The target is a protein from Rhizobiaceae annotated as a DNA breaking-rejoining protein, and the sequence here may be just one domain of it. The site is a surface of strands and adjoining loops, where acidic side chains lie among small nonpolar and aromatic patches. The binder is a nanobody.

Target sequence: MVLVGQQATAADKTVVVKFKPGARSTTVKGSLRGYDGVTYVIGANAGQAMSILFSPKNSSCYFNVTAPGAEEALFNGSTTGNEFSANLDASGNYEAQVYLMRNAARRNETCQYSMTVEIGG

Starting nanobody: DVQLVESGGGVVQPGGSLRLSCVASGYSIRYMNMGWYRQAPGKEREKVAHISSSGFTYYADSAKGRFTISRDESKNTVYLQMNSLRPEDTAAYYCRAYDWRSGTAYWGQGTLVTVSS

Backbone model:
């Protein structure tokens, strides 16, 4: 079961986003397939501004943003688009989750993307 | 269909402990933010704790230091360990799952916890 299940089973990854000293932005690149998801953990403080520009090569690939302490997304890319911008109300670990919509995931499509995260303030 | 079944409730004396379980079926909890809520008679339902799909935990002030949320993906189960229980913890406790991909939330039917001498 494990060998067969692993070959067919979706896998998630968690990536801590790091900025070079003094930098206010960073770009991460990634790839996912099928039901896989990638969660980017972005540390930030209340009062800062955060923006995320998402550039997928698959039109069924989206990202969501969830604030620290929230269960539900404060930004849903499948309904809003590829750009997130907000003044942050909470301090802690923000989660940007990249995924394919269900139909594209079911077809085992691939999403290659870049994501630029900027924190100002 | 996603179904959530809570268990582990019961009657316990003040200062006692209970461990609640929430078994999910129909979908993997690895794609969900999982939480515990409670509702005492005559009061609004309130969040107790949640654990994100990435493993980050969050607690209401009333639960901090006494309750611990955890999950076991291999059993598709989320737990709430409740220690140092007080009469004001008496409530129906509900498991909630939020599928961050679809934006859909699911609720269990609840398990009753009574803290009484």

Every structure and every verdict on binding here comes from computation, not measurement. Residues are numbered sequentially along each chain, without an antibody scheme.

In the starting model, the nanobody's framework and all three CDR loops gather around target Glu71. CDR2 also meets target Glu95 and Gln97, while CDR3 reaches target Tyr35 and Tyr99. Each design is compared with the parent sequence, the best one so far, and all substitutions are in the binder.

What happens with Asp99 to Leu in CDR3, where the aspartate only grazes target Arg102?

Prediction: Modelled binding is about the same, and the parent sequence stays. Leucine makes no lasting target contact, suggesting that this position's charge matters little to the interface.

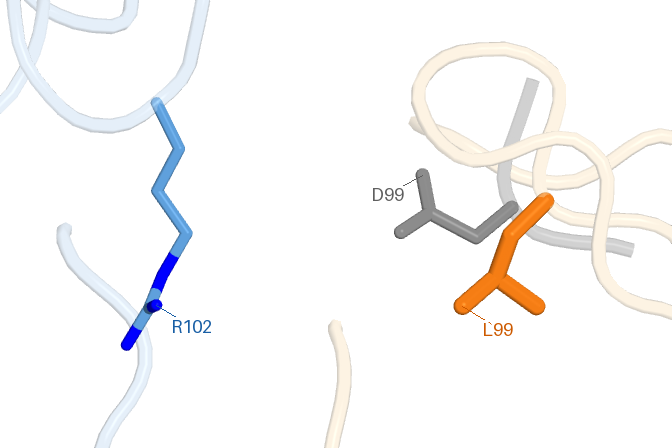
Asp99 to Leu near target Arg102, with the old side chain gray, the new one orange and the target blue. Dashes in these pictures mark polar contacts in a single prediction; the description keeps to bonds found in a majority of the models.

How does a design fare with Tyr31 to Trp, Gly35 to Asp and Arg101 to Ile? In CDR1, the tyrosine rests on target Asp12 and the glycine brushes Glu71. The CDR3 arginine lies against target Tyr35 and Tyr99, hydrogen bonding to the former's backbone.

Prediction: Computed binding is weaker, with no reliable placement of the nanobody. An acid beside target Glu71 and the loss of the arginine are both plausible causes.

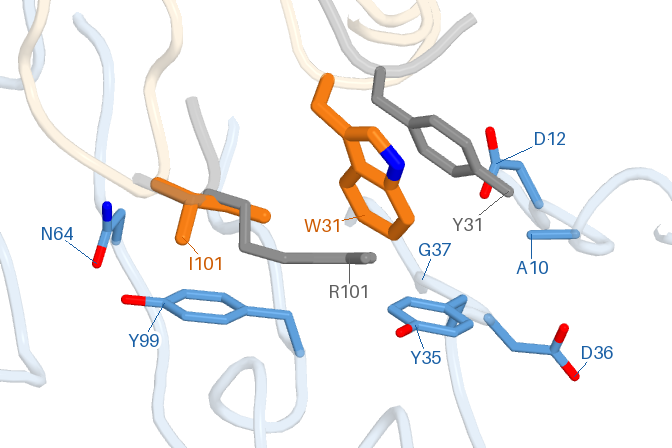
Tyr31 to Trp and Arg101 to Ile, with target Asp12, Tyr35 and Tyr99.

What about His50 to Lys, Ser54 to Thr and Ser102 to Gly? The CDR2 histidine sits against target Gly69 and Glu71. Ser54 skims target Thr14, Thr39 and Glu95, and Ser102 skims target Arg102.

Prediction: Binding is predicted to be far weaker, and the complex is too uncertain to read. A flexible lysine may replace the histidine ring poorly, though that substitution is not isolated.

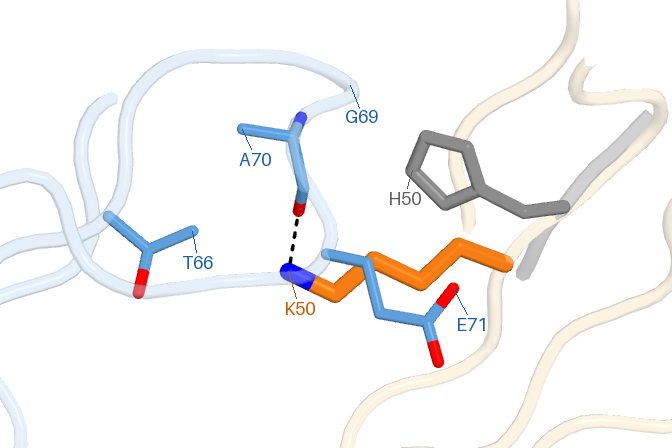
His50 to Lys beside target Gly69, Ala70 and Glu71.

Ser53 in CDR2 hydrogen bonds to target Gln97. What follows from Ser53 to Arg?

Prediction: This substitution alone makes predicted binding far weaker and leaves no trustworthy arrangement. Arginine might seem suited to an acidic target, but it is probably too large for this spot.

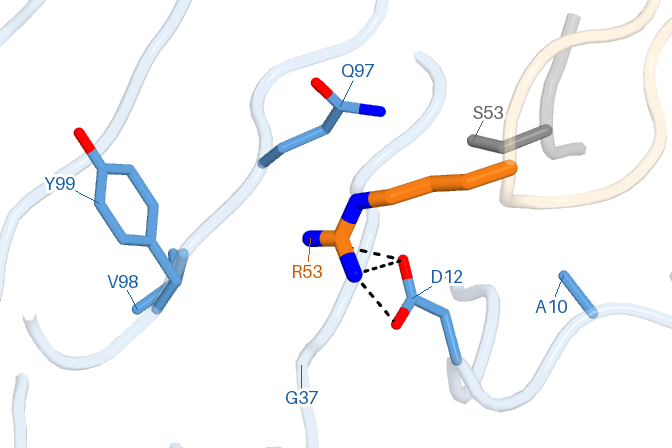
Ser53 to Arg, with target Asp12, Gln97 and Tyr99.

Its neighbor Ser52 hydrogen bonds to target Glu95. What does Ser52 to Thr do?

Prediction: Computed binding is stronger, and this design becomes the parent sequence. Threonine keeps the hydrogen bond and also presses against the glutamate, so its extra methyl group probably improves the fit.

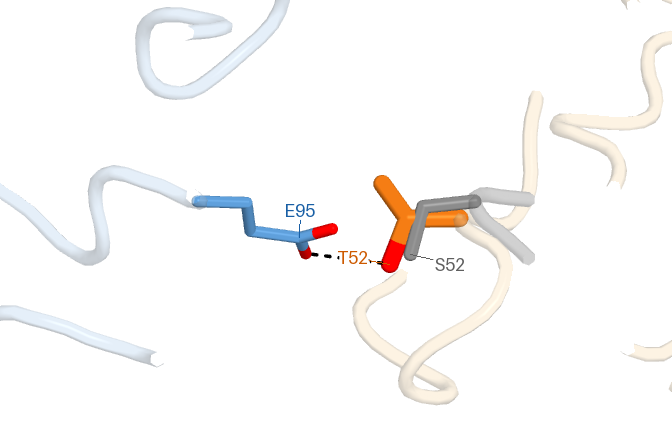
Ser52 to Thr beside target Glu95.

What comes of Tyr31 to Ser, Met34 to Ile and Thr104 to Glu? The tyrosine now only brushes target Tyr35 and Asp36, and the other two have no regular target contact.

Prediction: Stronger modelled binding carries all three forward. None of the new side chains holds the target, but binder Asn33 settles against target Glu71, and binder Arg30 and Arg101 gain hydrogen bonds to the backbones of target Tyr35 and Leu100, respectively. The benefit may come indirectly, through loop shape.

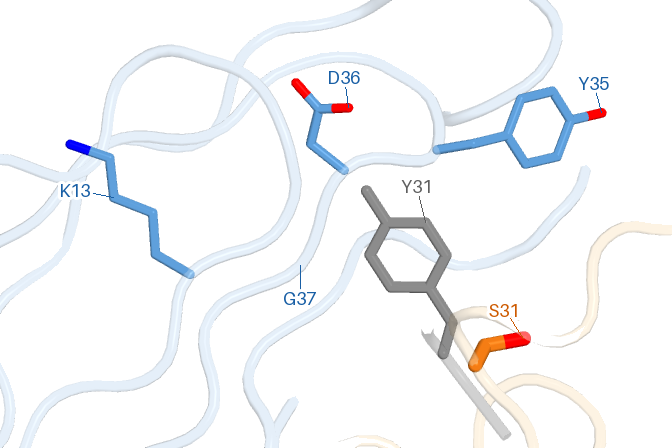
Tyr31 to Ser near target Tyr35 and Asp36.

Where do Met32 to Leu, Ser54 to Val and Ser102 to Thr lead? Only Ser54 engages the target, touching Thr39 and hydrogen bonding to Glu95.

Prediction: They give weaker computed binding. Valine meets target Thr14 and Thr39 but cannot make the hydrogen bond. The nanobody also shifts, and its Arg30 loses salt bridges to target Asp12 and Asp36, which may contribute.

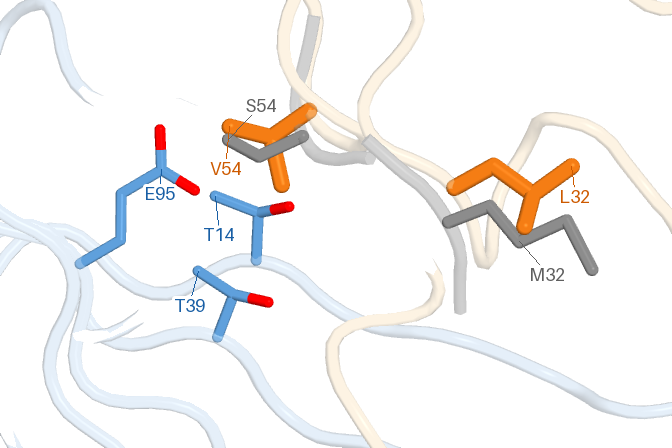
Ser54 to Val and Met32 to Leu, with target Thr14, Thr39 and Glu95.

What if Thr52 to Ser is paired with Arg101 to Ser? The threonine touches and hydrogen bonds to target Glu95. The arginine lies on target Tyr35 and Tyr99 and bonds to the target backbone at Tyr35 and Leu100.

Prediction: Expected binding is far weaker. Ser52 keeps only its hydrogen bond, and Ser101 only the contact with target Tyr99. Losing arginine's reach probably matters, although the design also undoes an earlier gain.

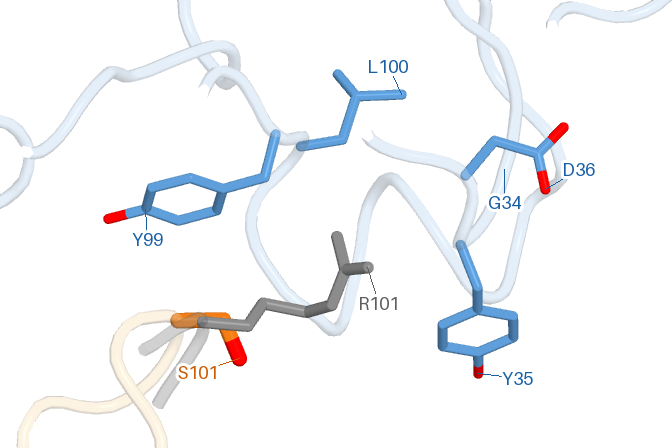
Arg101 to Ser, with target Tyr35, Tyr99 and Leu100.

How does Ser54 to Val behave alone, replacing the serine that touches target Thr39 and bonds to Glu95?

Prediction: Modelled binding is essentially unchanged, so the parent sequence stands. Valine rests on target Thr14, Thr39 and Glu95, apparently an even trade of a hydrogen bond for packing.

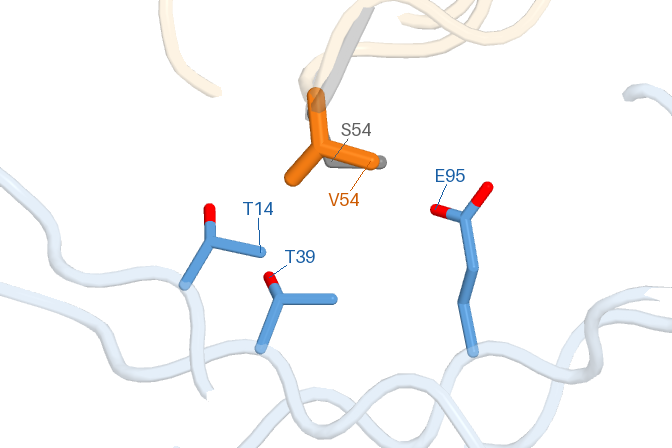
Ser54 to Val beside target Thr14, Thr39 and Glu95.

And if Ser54 to Val, at that same contact, comes with Met32 to Leu and Asp99 to Leu, two positions without a steady target partner?

Prediction: There is little change in computed binding, and the design is not kept. Valine makes the same contacts as it did alone. The nanobody shifts and Arg30 loses its salt bridges, perhaps offset by new hydrogen bonds to target Asp12 and Ala73.

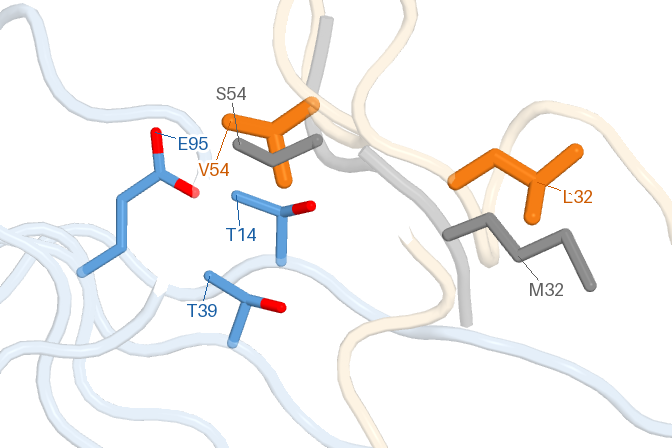
Ser54 to Val and Met32 to Leu, shown with target Thr14, Thr39 and Glu95.

What about Ser54 to Val with Thr57 to Pro and Asp99 to Leu? Again only the serine contacts the target, at Thr39 and Glu95.

Prediction: Binding is predicted to be stronger, making this the parent sequence. Val54 lies on target Thr14 and Thr39, binder Tyr98 bonds to the backbone of target Ala73, and Arg101 takes over from Arg30 in pairing with target Asp12. Proline may stiffen CDR2 usefully, but it is not tested alone.

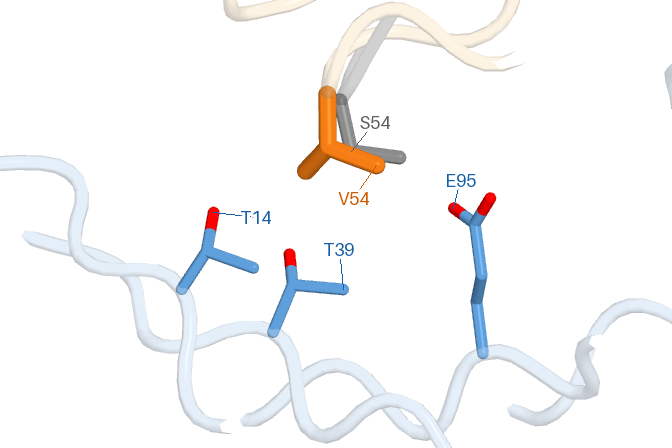
Ser54 to Val, with target Thr14, Thr39 and Glu95.

What do Tyr58 to Arg and Arg101 to Lys bring? The tyrosine covers target Pro68 and Gly69. The arginine pairs with target Asp12, bonds to the Tyr35 backbone and leans on Tyr99.

Prediction: Far weaker binding is expected, and no dependable complex emerges. Lysine keeps the charge but lacks arginine's flat, branched hydrogen bonding group, while position 58 loses its ring. Either could be responsible.

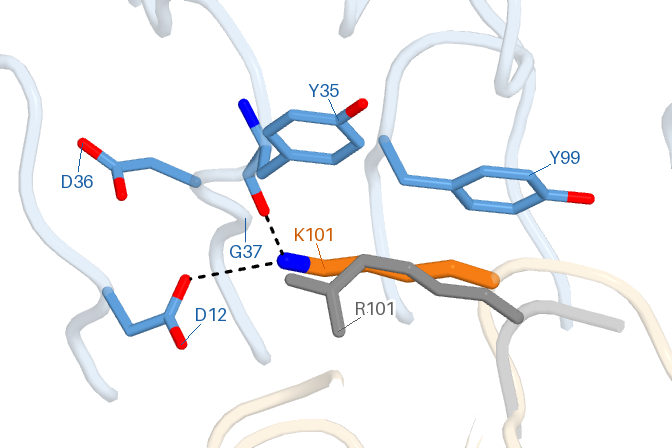
Arg101 to Lys, with target Asp12, Tyr35 and Tyr99.

How do Arg30 to Met and Gly35 to Val fare? The arginine now only grazes target Asp12, while the glycine's backbone hydrogen bonds to target Glu71.

Prediction: Computed binding is far weaker. Methionine stays marginal. Valine touches target Glu71, but binder Asn33 and Tyr37 stop packing against it, suggesting that a side chain at position 35 crowds the glutamate's pocket.

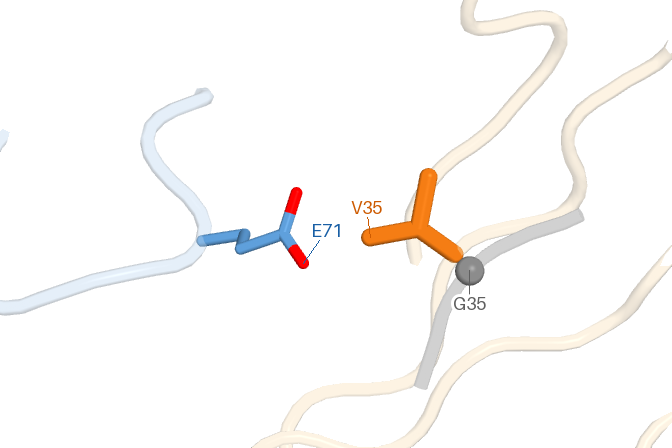
Gly35 to Val beside target Glu71.

What results from Gly26 to Leu, Asn33 to Leu and Thr52 to Asn? The glycine has no lasting target contact. Asn33 touches target Glu71 and bonds to its backbone, and Thr52 touches and bonds to target Glu95.

Prediction: The design has far weaker predicted binding and cannot be placed with confidence. Leucine cannot supply the side-chain hydrogen bond of Asn33, one possible cause among the three substitutions.

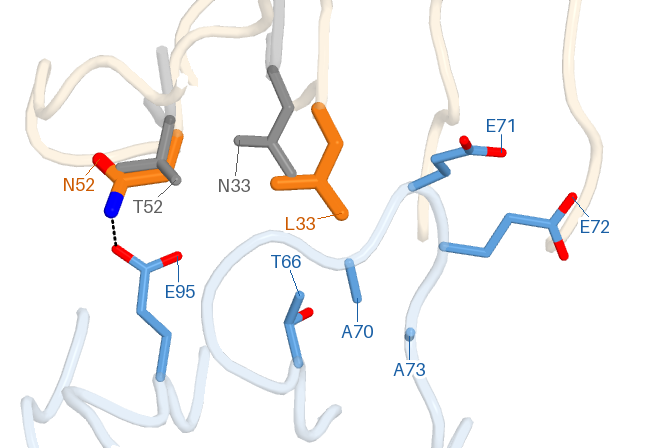
Asn33 to Leu and Thr52 to Asn, with target Glu71 and Glu95.

Phe56 in CDR2 lies across target Val41 and Asn93. What does Phe56 to Ile change?

Prediction: Modelled binding becomes weaker. Isoleucine retains target Asn93 but loses Val41, so the ring's reach seems to matter beyond its hydrophobicity.

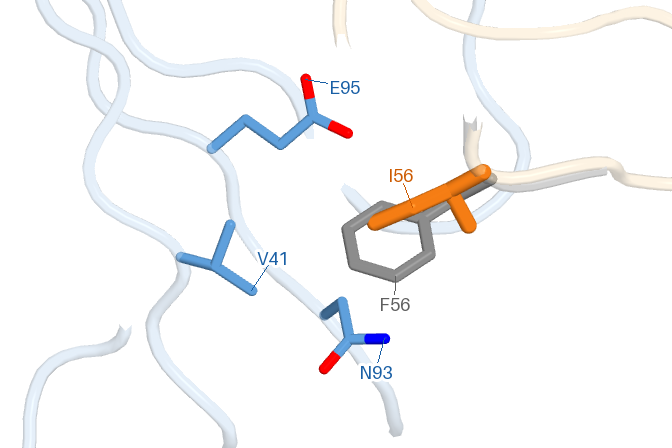
Phe56 to Ile near target Val41 and Asn93.

What happens when Thr52 to Ser joins Tyr98 to Asn? The threonine touches and bonds to target Glu95. The CDR3 tyrosine rests on target Glu71 and Glu72 and bonds to the Ala73 backbone.

Prediction: The pair gives stronger computed binding and enters the parent sequence. Ser52 keeps its hydrogen bond, and Asn98 still touches both glutamates. Binder Ser53 and Val54 gain contacts with target Glu95, and the Arg101 backbone bonds to target Asn64. Since threonine earlier beat serine, the smaller residue at 98 may be what lets the loops settle, though this is not isolated.

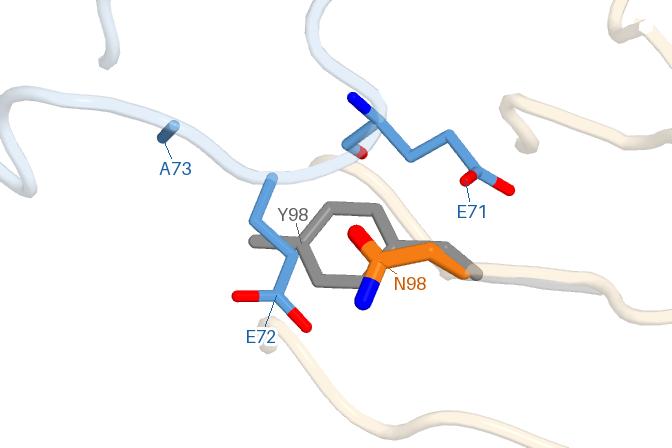
Tyr98 to Asn, with target Glu71, Glu72 and Ala73.

What of Ser31 to Thr, His50 to Ala and Tyr58 to His? The serine brushes target Asp12. The histidine lines target Gly69 through Glu71, bonding to the Ala70 backbone, and the tyrosine covers target Pro68 and Gly69.

Prediction: Expected binding is far weaker. Thr31 has no steady contact, Ala50 hardly reaches the target, and His58 keeps only target Gly69. The smaller side chains probably leave this target loop poorly supported.

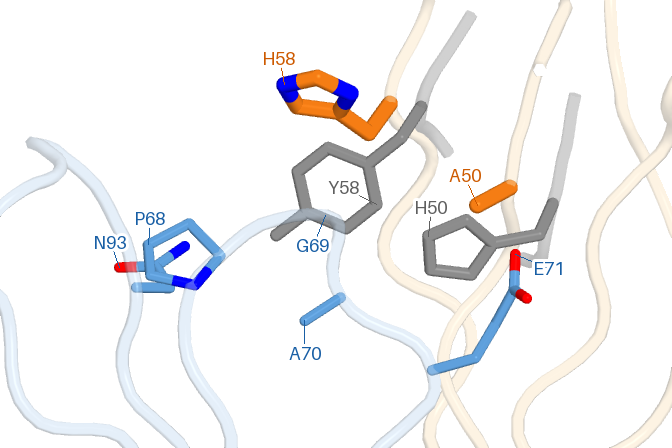
His50 to Ala and Tyr58 to His along target Pro68 through Glu71.

How about His50 to Tyr with Phe56 to Leu? The histidine holds that same target loop, and the phenylalanine spans target Val41 and Asn93.

Prediction: Binding comes out far weaker in the model. Tyr50 reproduces histidine's contacts, but Leu56 misses target Val41, and binder Ser53 and Val54 lose target Glu95. The larger ring at 50 may displace CDR2, though the contacts only partly explain so large a drop.

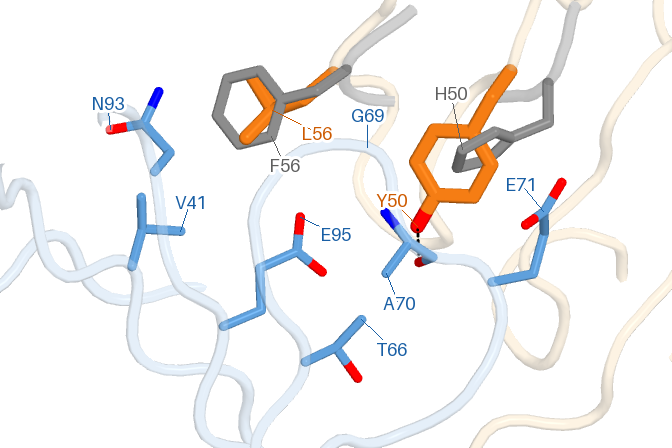
His50 to Tyr and Phe56 to Leu, with target Val41, Ala70, Glu71 and Asn93.

Ser53 now hydrogen bonds to both target Glu95 and Gln97. What does Ser53 to Tyr do?

Prediction: It makes computed binding far weaker. Tyrosine touches target Thr66 and Gln97 and bonds to Glu95 through its own backbone, but binder His50, Trp100 and Arg101 each lose an interaction. As with arginine here, bulk appears to disturb the wider fit.

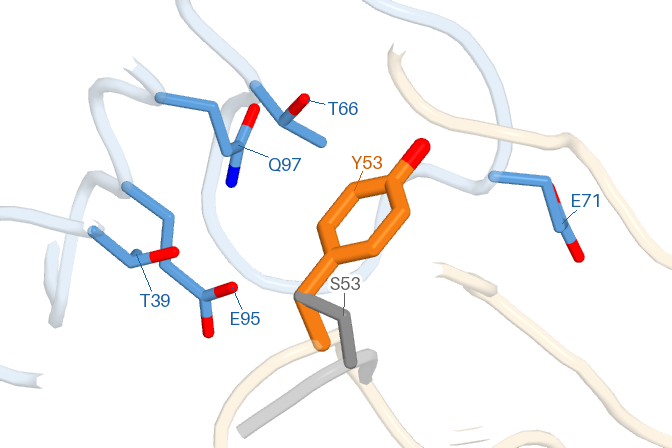
Ser53 to Tyr, with target Thr66, Glu95 and Gln97.

The best design overall is the one made by Thr52 to Ser and Tyr98 to Asn. Its predicted binding is far stronger than at the start, with a confidently modelled interface. Position 52 is back to serine, leaving Tyr31 to Ser, Met34 to Ile, Ser54 to Val, Thr57 to Pro, Tyr98 to Asn, Asp99 to Leu and Thr104 to Glu.

Final sequence: DVQLVESGGGVVQPGGSLRLSCVASGYSIRSMNIGWYRQAPGKEREKVAHISSVGFPYYADSAKGRFTISRDESKNTVYLQMNSLRPEDTAAYYCRANLWRSGEAYWGQGTLVTVSS

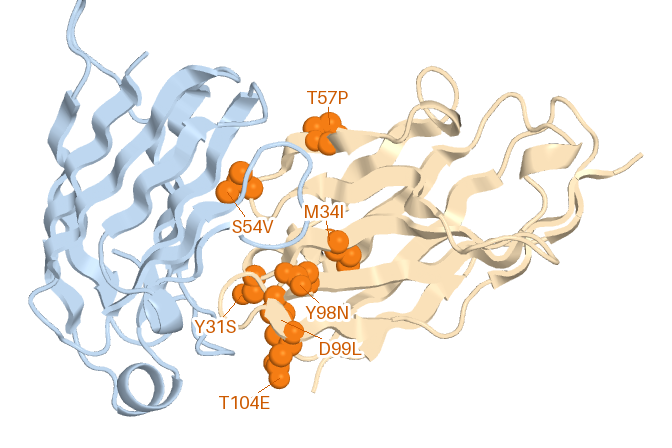
The final complex, with the target pale blue, the binder pale orange and side chains that differ from the start as orange spheres.

The predictions favor a binder that encloses target Glu71 in a polar, positively charged pocket. Binder Lys47 and Arg96 supply salt bridges and Tyr37 a hydrogen bond, though none of these is varied. Asn33 holds the target backbone, Gly35 appears to leave needed room, and a compact Asn98 suffices alongside. The rest of that target loop is best served by the rings of binder His50 and Tyr58.

On the strands, the models favor small hydroxyl side chains at binder positions 52 and 53, facing target Glu95 and Gln97, and phenylalanine at 56 to reach target Val41. Position 54 accepts serine or valine. In CDR3, Trp100 lies on target Tyr99, while Arg101 links target Asp12, Tyr35 and Tyr99.

The clearest things to avoid are bulk at binder position 53 and an aliphatic replacement at 56. Every design replacing Gly35, His50, Tyr58 or Arg101 also has weaker predicted binding, although always with other substitutions present. The predictions favor keeping this core and making modest changes around it, including at loop positions that make no steady contact with the target.